The target is an addiction module antidote protein of the HigA family from Photorhabdus, possibly a single domain of it. The binder is an 82-residue miniprotein.

Target sequence: MRQAIVSHPGVMVSNMLEDLGVGVRQFAKNIGVTPATVSRFLSGKTALTPALAIQLSAALGSNPAFWMRLQTNYDLR

Starting binder sequence: EEPEPYSAKEAAEIAKEAGIPLPSNRVQFYAFLSEITEPVRRKDGRLVARIRASRSELIELLAKAPKNDDDLNAYLDDLFSQ

The predicted pose of the binder on its target:
């Protein structure tokens, strides 16, 4: 049986950017944050903040609450 | 059959070829995929999810996935609830 893995929300965003062909610098520019902020998030080094959740919702879809739920699930893993 | 690390895009393409319906909600579908994948670190330091399975196993996993947006939402709500 394959077990579910609770992944850092940055994993999902990385998958989406890879499929879209969008690099870290371009994405950071598109959502108005620094490339360092994006890089640390995508590397799993920093948590998803409410501010970033708002930007991810606007850029990628869904809503900020959904994005924050992903982080909460990761924190409680 | 030797396991291959499939991307989310490759999985979606394979599902389409196999006639497996997939939900239209992209964000929530990628969230589903993240729960059945293994994180892999790329050379640039990013974590990405890969599905390590044979093509046959991948098709089976996709066939068990939520088939429409309502089922996907219910699945994620159960996963995320207390």
């Amino acid at each position: 049986m394959r077990q579910a893995i609770v992944s850092h929300p940055g994993v999902m965003v990385s998958n989406m950017l890879e499929d879209l062909g969008v690099g870290v610098r371009q994405f950071a520019k598109n959502i108005g944050v620094t490339p360092a902020t994006v890089s640390r998030f995508l590397s799993g080094k920093t948590a998803l903040t409410p501010a970033l959740a708002i930007q991810l919702s606007a850029a990628l879809g869904s809503n900020p609450a959904f994005w924050m739920r992903l982080q909460t699930n990761y924190d409680l893993r | 059959e030797e396991p291959e690390p499939y991307s989310a895009k490759e999985a979606a393409e394979i599902a389409k070829e196999a006639g497996i319906p997939l939900p239209s909600n992209r964000v929530q579908f990628y969230a589903f995929l993240s729960e059945i994948t293994e994180p892999v670190r790329r050379k640039d330091g990013r974590l990405v999810a890969r599905i390590r399975a044979s093509r046959s196993e991948l098709i089976e996993l996709l066939a068990k996935a939520p088939k429409n947006d309502d089922d996907l939402n219910a699945y994620l709500d159960d996963l995320f609830s207390q």

The site spans the target's N-terminal loop (Arg2 to Ser7), the helix from Gly10 to Asp19, residues around Ser43, and a C-terminal stretch that includes Phe66, Arg69 and Leu70. All structures and effects described here come from computational modelling, and none has been confirmed by experiment. The starting design, which has no reliably predicted placement on the target, serves as the first lead.

## Candidate 1

Asn25Asp leaves predicted binding essentially unchanged. The substitution adds a negative charge to a binder loop, but the binder has no well-defined position with either residue. The starting design remains the current lead.

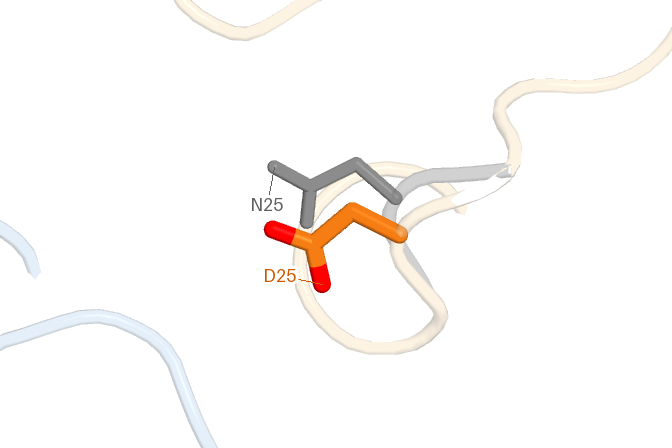
Asn25Asp, with the old side chain in gray and the new one in orange; target residues, blue in these close-ups, are too distant to appear here. These views use one predicted model apiece and draw its polar contacts as dashes; the text counts only contacts that most of the models share.

## Candidate 2

Glu35His is predicted to strengthen binding greatly. The binder now settles on the target, and His35, in its second helix, forms a backbone-to-backbone hydrogen bond with target Ile5. That bond needs no particular side chain, so the benefit may come from a largely neutral ring suiting the target's N-terminal loop better than a carboxylate does. This becomes the current lead.

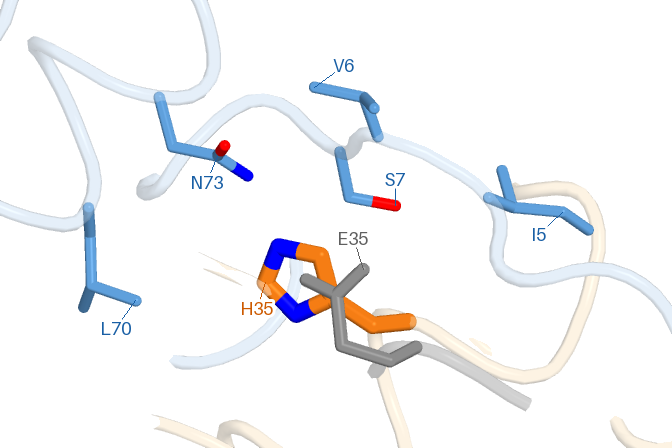
Glu35His beside target Ile5, Val6, Ser7, Leu70 and Asn73.

## Candidate 3

With Ser34Ala, predicted binding is stronger. Like serine, alanine hydrogen-bonds through its backbone to target Ser7 and rests against target Val11 and Met12. The neighbouring binder His35 gains contact with Ser7. A methyl group plausibly suits this nonpolar patch better than a hydroxyl, and the substitution is carried forward.

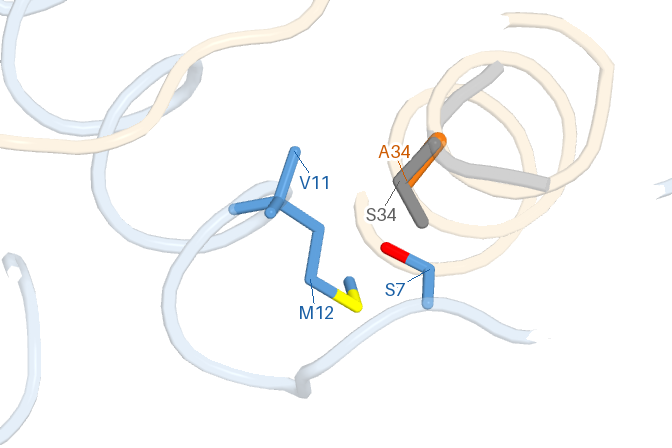
Ser34Ala with target Ser7, Val11 and Met12.

## Candidate 4

Ala34Val/Pro39Ile is predicted to weaken binding sharply. Val34 still meets target Val11 and Met12 but loses the backbone bond to Ser7, while Ile39, in the following loop, keeps proline's contact with Val11. Binder His35 and Glu38 lose their packing against target Ser7 and Ile5, respectively. The branched side chains may push the binder off the N-terminal loop, though their effects cannot be separated. Neither is kept.

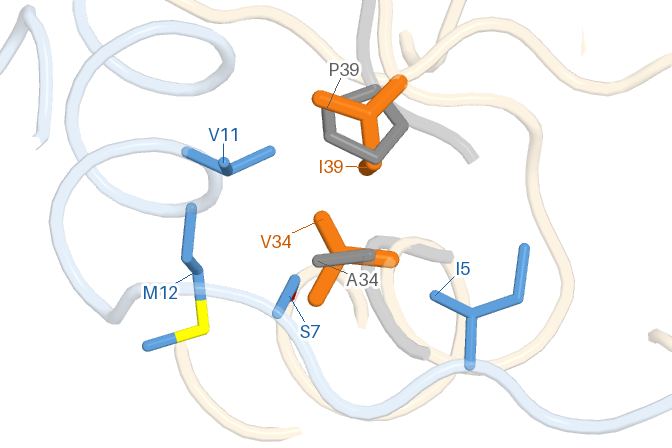
Ala34Val/Pro39Ile with target Ile5, Ser7, Val11 and Met12.

## Candidate 5

Asn25Asp, now made on the current lead, gives weaker predicted binding. Asn25 only grazes target Ser62, and aspartate has no consistent partner, while binder Lys9 gains contact with target Asp19. These small shifts do not explain the decline. Asparagine stays.

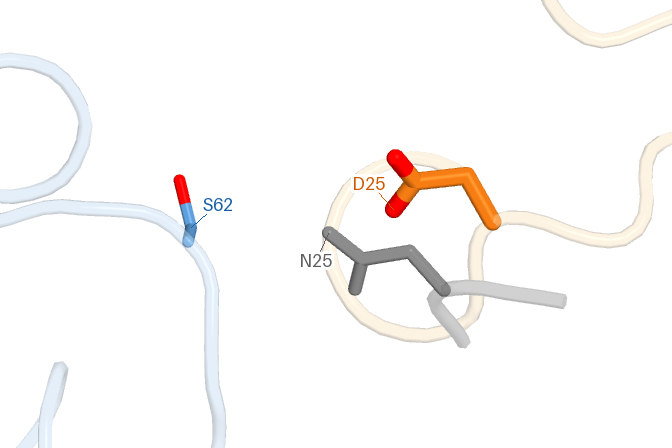
Asn25Asp near target Ser62.

## Candidate 6

Predicted binding is far weaker with Val27Phe/Ala31Trp/Ile36Trp. In the current lead, Val27 lies against target Gly61, Ser62, Phe66 and Trp67, Ala31 meets Met12, and the backbone of Ile36 bonds to Arg2. With aromatic rings at all these second-helix positions, the binder loses its defined placement. Crowding is a likely cause, and the set is discarded.

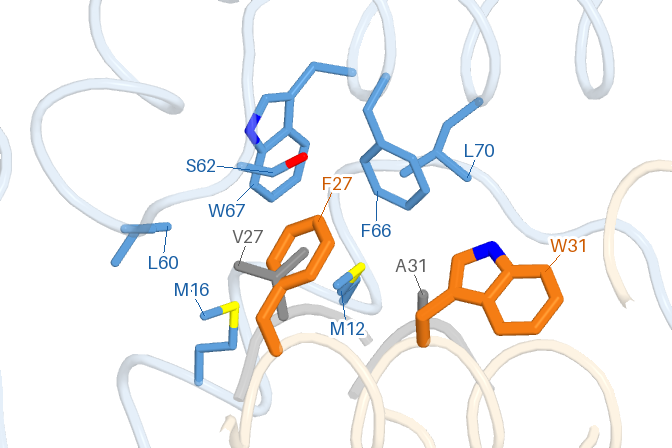
Val27Phe and Ala31Trp with target Met12, Met16, Leu60, Ser62, Phe66, Trp67 and Leu70.

## Candidate 7

Val27Ala is predicted to weaken binding severely. The smaller side chain replaces one that reaches target Gly61, Ser62, Phe66 and Trp67, and the model no longer places the binder with confidence. This version of the interface appears to depend on valine's nonpolar contacts, and the current lead is unchanged.

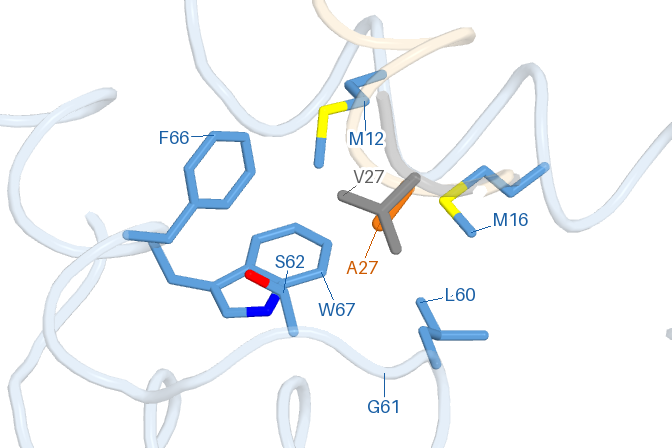
Val27Ala facing target Met12, Met16, Leu60, Gly61, Ser62, Phe66 and Trp67.

## Candidate 8

Asp69Glu/Phe80Gln is predicted to strengthen binding. Both positions lie in the binder's fourth helix. Asp69 has no lasting target contact, whereas the longer glutamate hydrogen-bonds to target Asn63 and lies against Phe66. Gln80 keeps phenylalanine's contact with target Asn73 and exchanges Val6 for Leu76.

Elsewhere, binder Val27 reaches target Met12, His35 bonds to the backbone of target Ser7, and binder Asn73 meets target Arg69. Extra reach at position 69 and polarity at position 80 may both help. The pair enters the current lead.

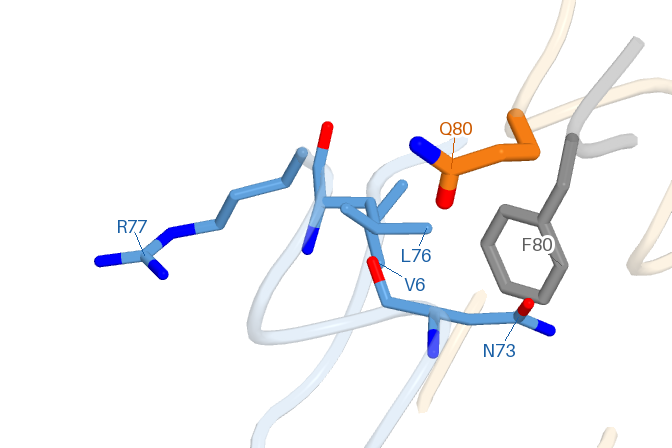
Phe80Gln with target Val6, Asn73, Leu76 and Arg77.

## Candidate 9

Arg42Gly results in weaker predicted binding. Arg42, on the binder's second strand, forms a salt bridge with target Glu18, which glycine cannot replace. Binder Arg46 and Val48 also lose contact with target Val24 and Ser14, respectively. Removing the charge pair and making the strand more flexible probably loosens this region, so arginine is retained.

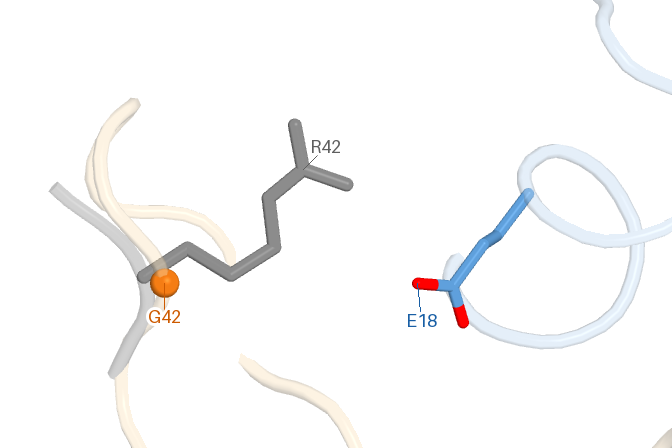
Arg42Gly opposite target Glu18.

## Candidate 10

For Glu57Trp/Glu69Thr, predicted binding is much weaker. Tryptophan in the binder's third helix gives up a salt bridge to target Arg2 and only brushes Met1. Threonine, like the earlier aspartate, seems too short to reach target Asn63 and Phe66. Contacts from binder Leu61 to target Arg2 and from binder Val48 to target Ser14 also disappear. Either substitution could be responsible, and both are dropped.

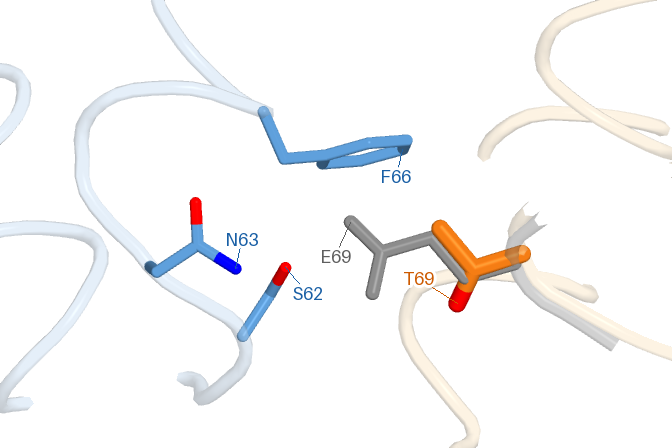
Glu69Thr near target Ser62, Asn63 and Phe66.

## Candidate 11

His35Arg/Leu72Phe is predicted to weaken binding drastically. In the current lead, His35 fits against target Val6 and Ser7 and bonds to the backbones of Ile5 and Ser7, while Leu72 contacts target Phe66. After the substitutions, no reliable complex emerges. Both new side chains are larger and may not fit, but neither is tested alone. The pair is set aside.

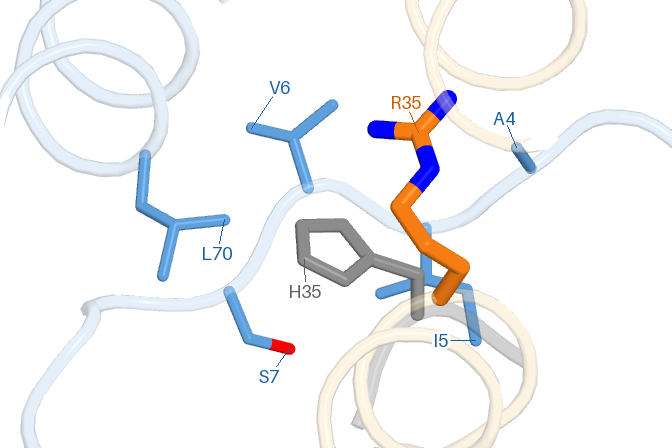
His35Arg with target Ala4, Ile5, Val6, Ser7 and Leu70.

## Candidate 12

Predicted binding is stronger with Glu4Arg/Val27Ala/Ala49Ser. Binder position 4 stays clear of the target with either residue. Ala27 only skims the patch around target Met12, Phe66 and Trp67 that valine occupied. Ser49, in a loop, keeps the backbone bond to target Asn15 and adds a side-chain hydrogen bond to it.

Binder Asn25, Arg46 and Leu79 gain contacts with target Ser62, the Ser14 backbone and Ile5, respectively. Binder Lys9, Ala31 and Arg46 lose interactions with target Asp19, Phe66 and Val24. Since Val27Ala alone was very damaging in candidate 7, the new hydroxyl or the substitutions from candidate 8 may compensate for it. The whole set is carried forward.

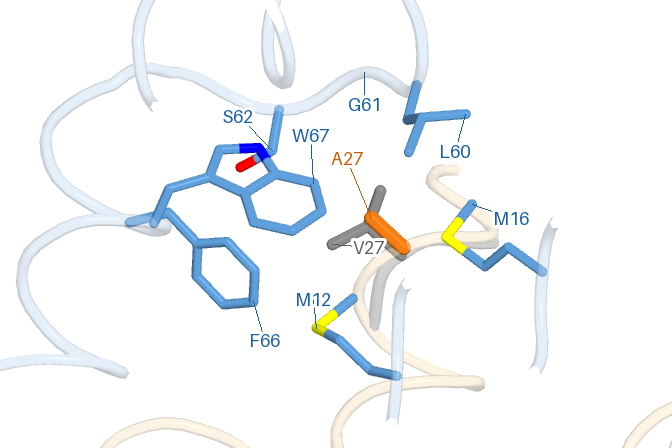
Val27Ala with target Met12, Met16, Leu60, Gly61, Ser62, Phe66 and Trp67.

## Candidate 13

Pro39Val is predicted to weaken binding substantially. Proline touches target Ile5 and Val11, whereas valine keeps only Val11. Binder Ala31 regains target Phe66, but Tyr30 and His35 lose packing against target Met12 and Ser7. Together with candidate 4, this suggests that proline's rigid ring shapes the loop in a way branched side chains cannot. Proline stays.

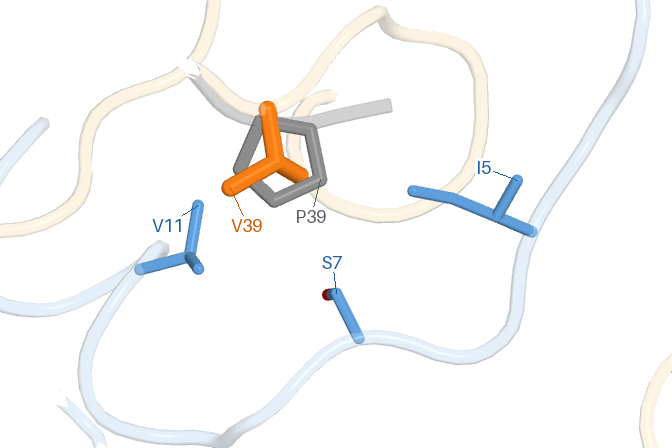
Pro39Val with target Ile5, Ser7 and Val11.

## Candidate 14

Gln28Ile is predicted to strengthen binding. Both residues make only glancing contact with target Phe66, so the effect appears indirect. Binder Ala27, Ala31 and Thr37 gain contacts with target Phe66, Leu70 and Arg2, respectively, while Asn25 and Gln80 lose Ser62 and Leu76. A nonpolar residue here may help seat the second helix. This is the new current lead.

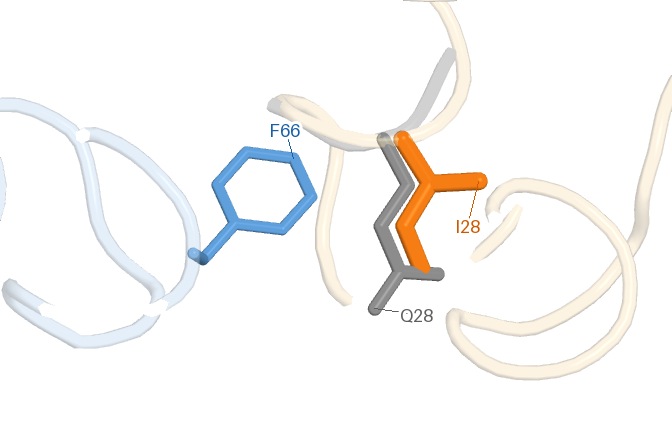
Gln28Ile beside target Phe66.

## Candidate 15

Tyr30Leu/His35Gly makes predicted binding far weaker. Tyr30 spans target Met12, Asn15, Met16 and Asp19 and hydrogen-bonds to Asp19. Leucine, shorter and lacking a hydroxyl, keeps only Asn15 and Met16. Gly35 preserves the backbone bond to target Ile5 but loses the ring's interactions with Val6 and Ser7. The contacts gained in candidate 14 vanish too. Both rings probably contribute, and both are retained.

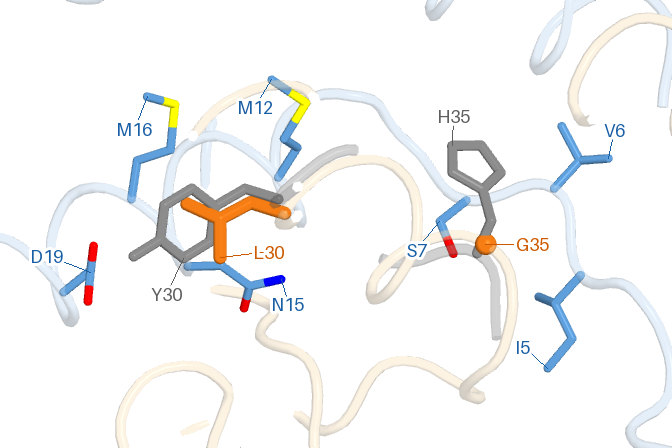
Tyr30Leu/His35Gly with target Ile5, Val6, Ser7, Met12, Asn15, Met16 and Asp19.

## Candidate 16

Val48Gln/Asn73Asp/Gln80Phe is predicted to weaken binding. Position 48 remains at the edge of the interface. Binder Asp73 adds a salt bridge to target Arg69, but Phe80 loses glutamine's hydrogen bond to the backbone of target Asn73.

Binder Asn25 and Arg46 gain contacts with target Ser62 and Ser14, while Thr37 and Glu38 detach from target Arg2, Gln3 and Ile5. The losses along the N-terminal loop and at position 80 may outweigh the new charge pair. The current lead stands.

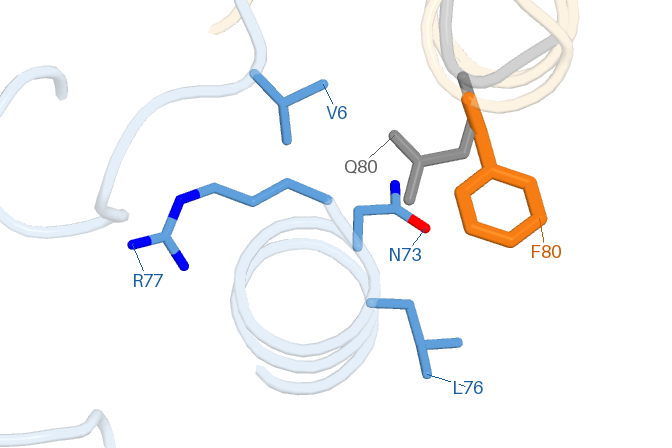
Gln80Phe with target Val6, Asn73, Leu76 and Arg77.

## Candidate 17

With Ala27Val/His35Gly/Thr37Ser, predicted binding is much weaker. Val27 fails to hold alanine's contact with target Phe66, Gly35 again keeps only the backbone bond to Ile5, and Ser37 leaves Arg2 to graze Ile5 and Ser7. Binder Leu76 gains target Phe66, but Ala31, Glu38 and Glu69 lose interactions with target Leu70, Gln3 and Phe66. His35Gly, shared with candidate 15, is a likely contributor, although it is never isolated. Nothing is carried forward.

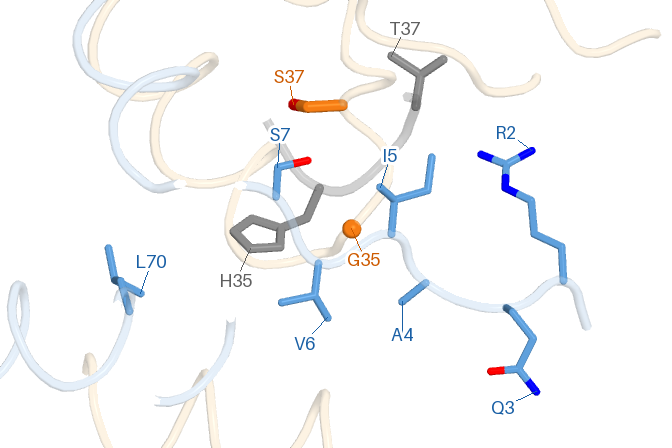
His35Gly and Thr37Ser with target Arg2 to Ser7 and Leu70.

## Candidate 18

Gly45Gln/Ser49Thr/Arg52Phe has little effect on predicted binding. Threonine has a hydroxyl like serine and preserves the hydrogen bonding to target Asn15. Gln45 loses glycine's backbone bond to target Ser43, and Phe52 loses a marginal contact with target Arg2. These losses appear tolerable together, and the current lead is kept.

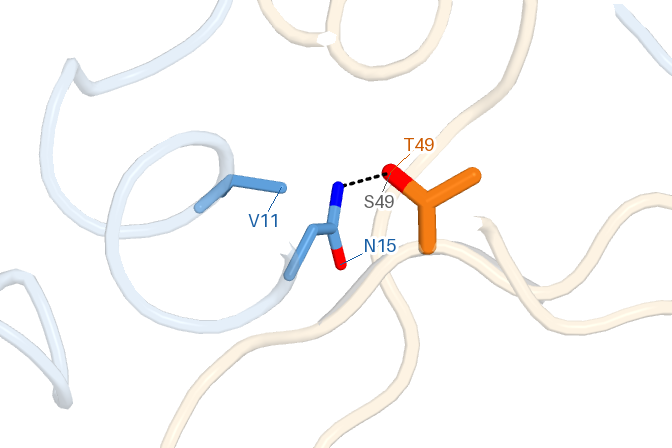
Ser49Thr with target Val11 and Asn15.

## The final design

Candidate 14 is the best overall, carrying Glu4Arg/Val27Ala/Gln28Ile/Ser34Ala/Glu35His/Ala49Ser/Asp69Glu/Phe80Gln. Its interface is modelled with confidence, and its predicted binding is far stronger than that of the starting design.

Final binder sequence: EEPRPYSAKEAAEIAKEAGIPLPSNRAIFYAFLAHITEPVRRKDGRLVSRIRASRSELIELLAKAPKNEDDLNAYLDDLQSQ

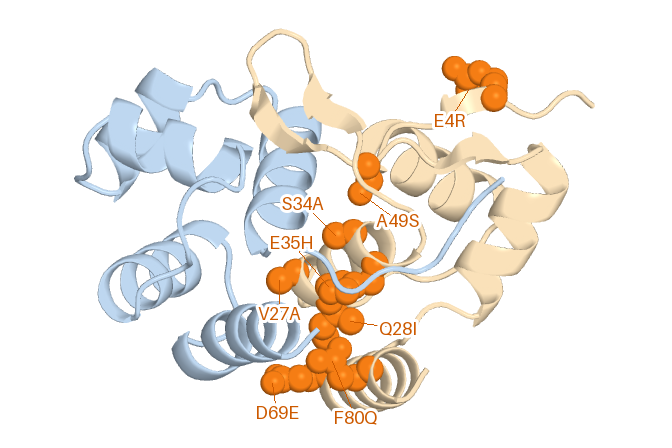
The final complex, with the target in pale blue, the binder in pale orange and the side chains that differ from the start as orange spheres.

## What the target wants

The predictions favor a binder whose second helix and following loop fit closely against the target's N-terminal loop and adjoining helix. His35 lies along target Ile5 to Ser7, a small nonpolar Ala34 faces Val11 and Met12, and Pro39 appears to shape the loop. Tyr30 offers a ring and hydroxyl that reach from target Met12 to Asp19. Near target Phe66, isoleucine is preferred to glutamine at binder position 28, while the choice between alanine and valine at position 27 seems to depend on the rest of the design.

Around this core, the predictions favor polar residues matched to their partners, notably Arg42 opposite target Glu18. Variants with several substitutions also point to a hydroxyl at binder position 49 for target Asn15, the reach of glutamate at 69 for target Phe66, and glutamine at 80 for target Asn73.

The predictions disfavor aspartate at binder position 25, glycine at 42, replacing His35 or Pro39, and crowding the second helix with large aromatic side chains.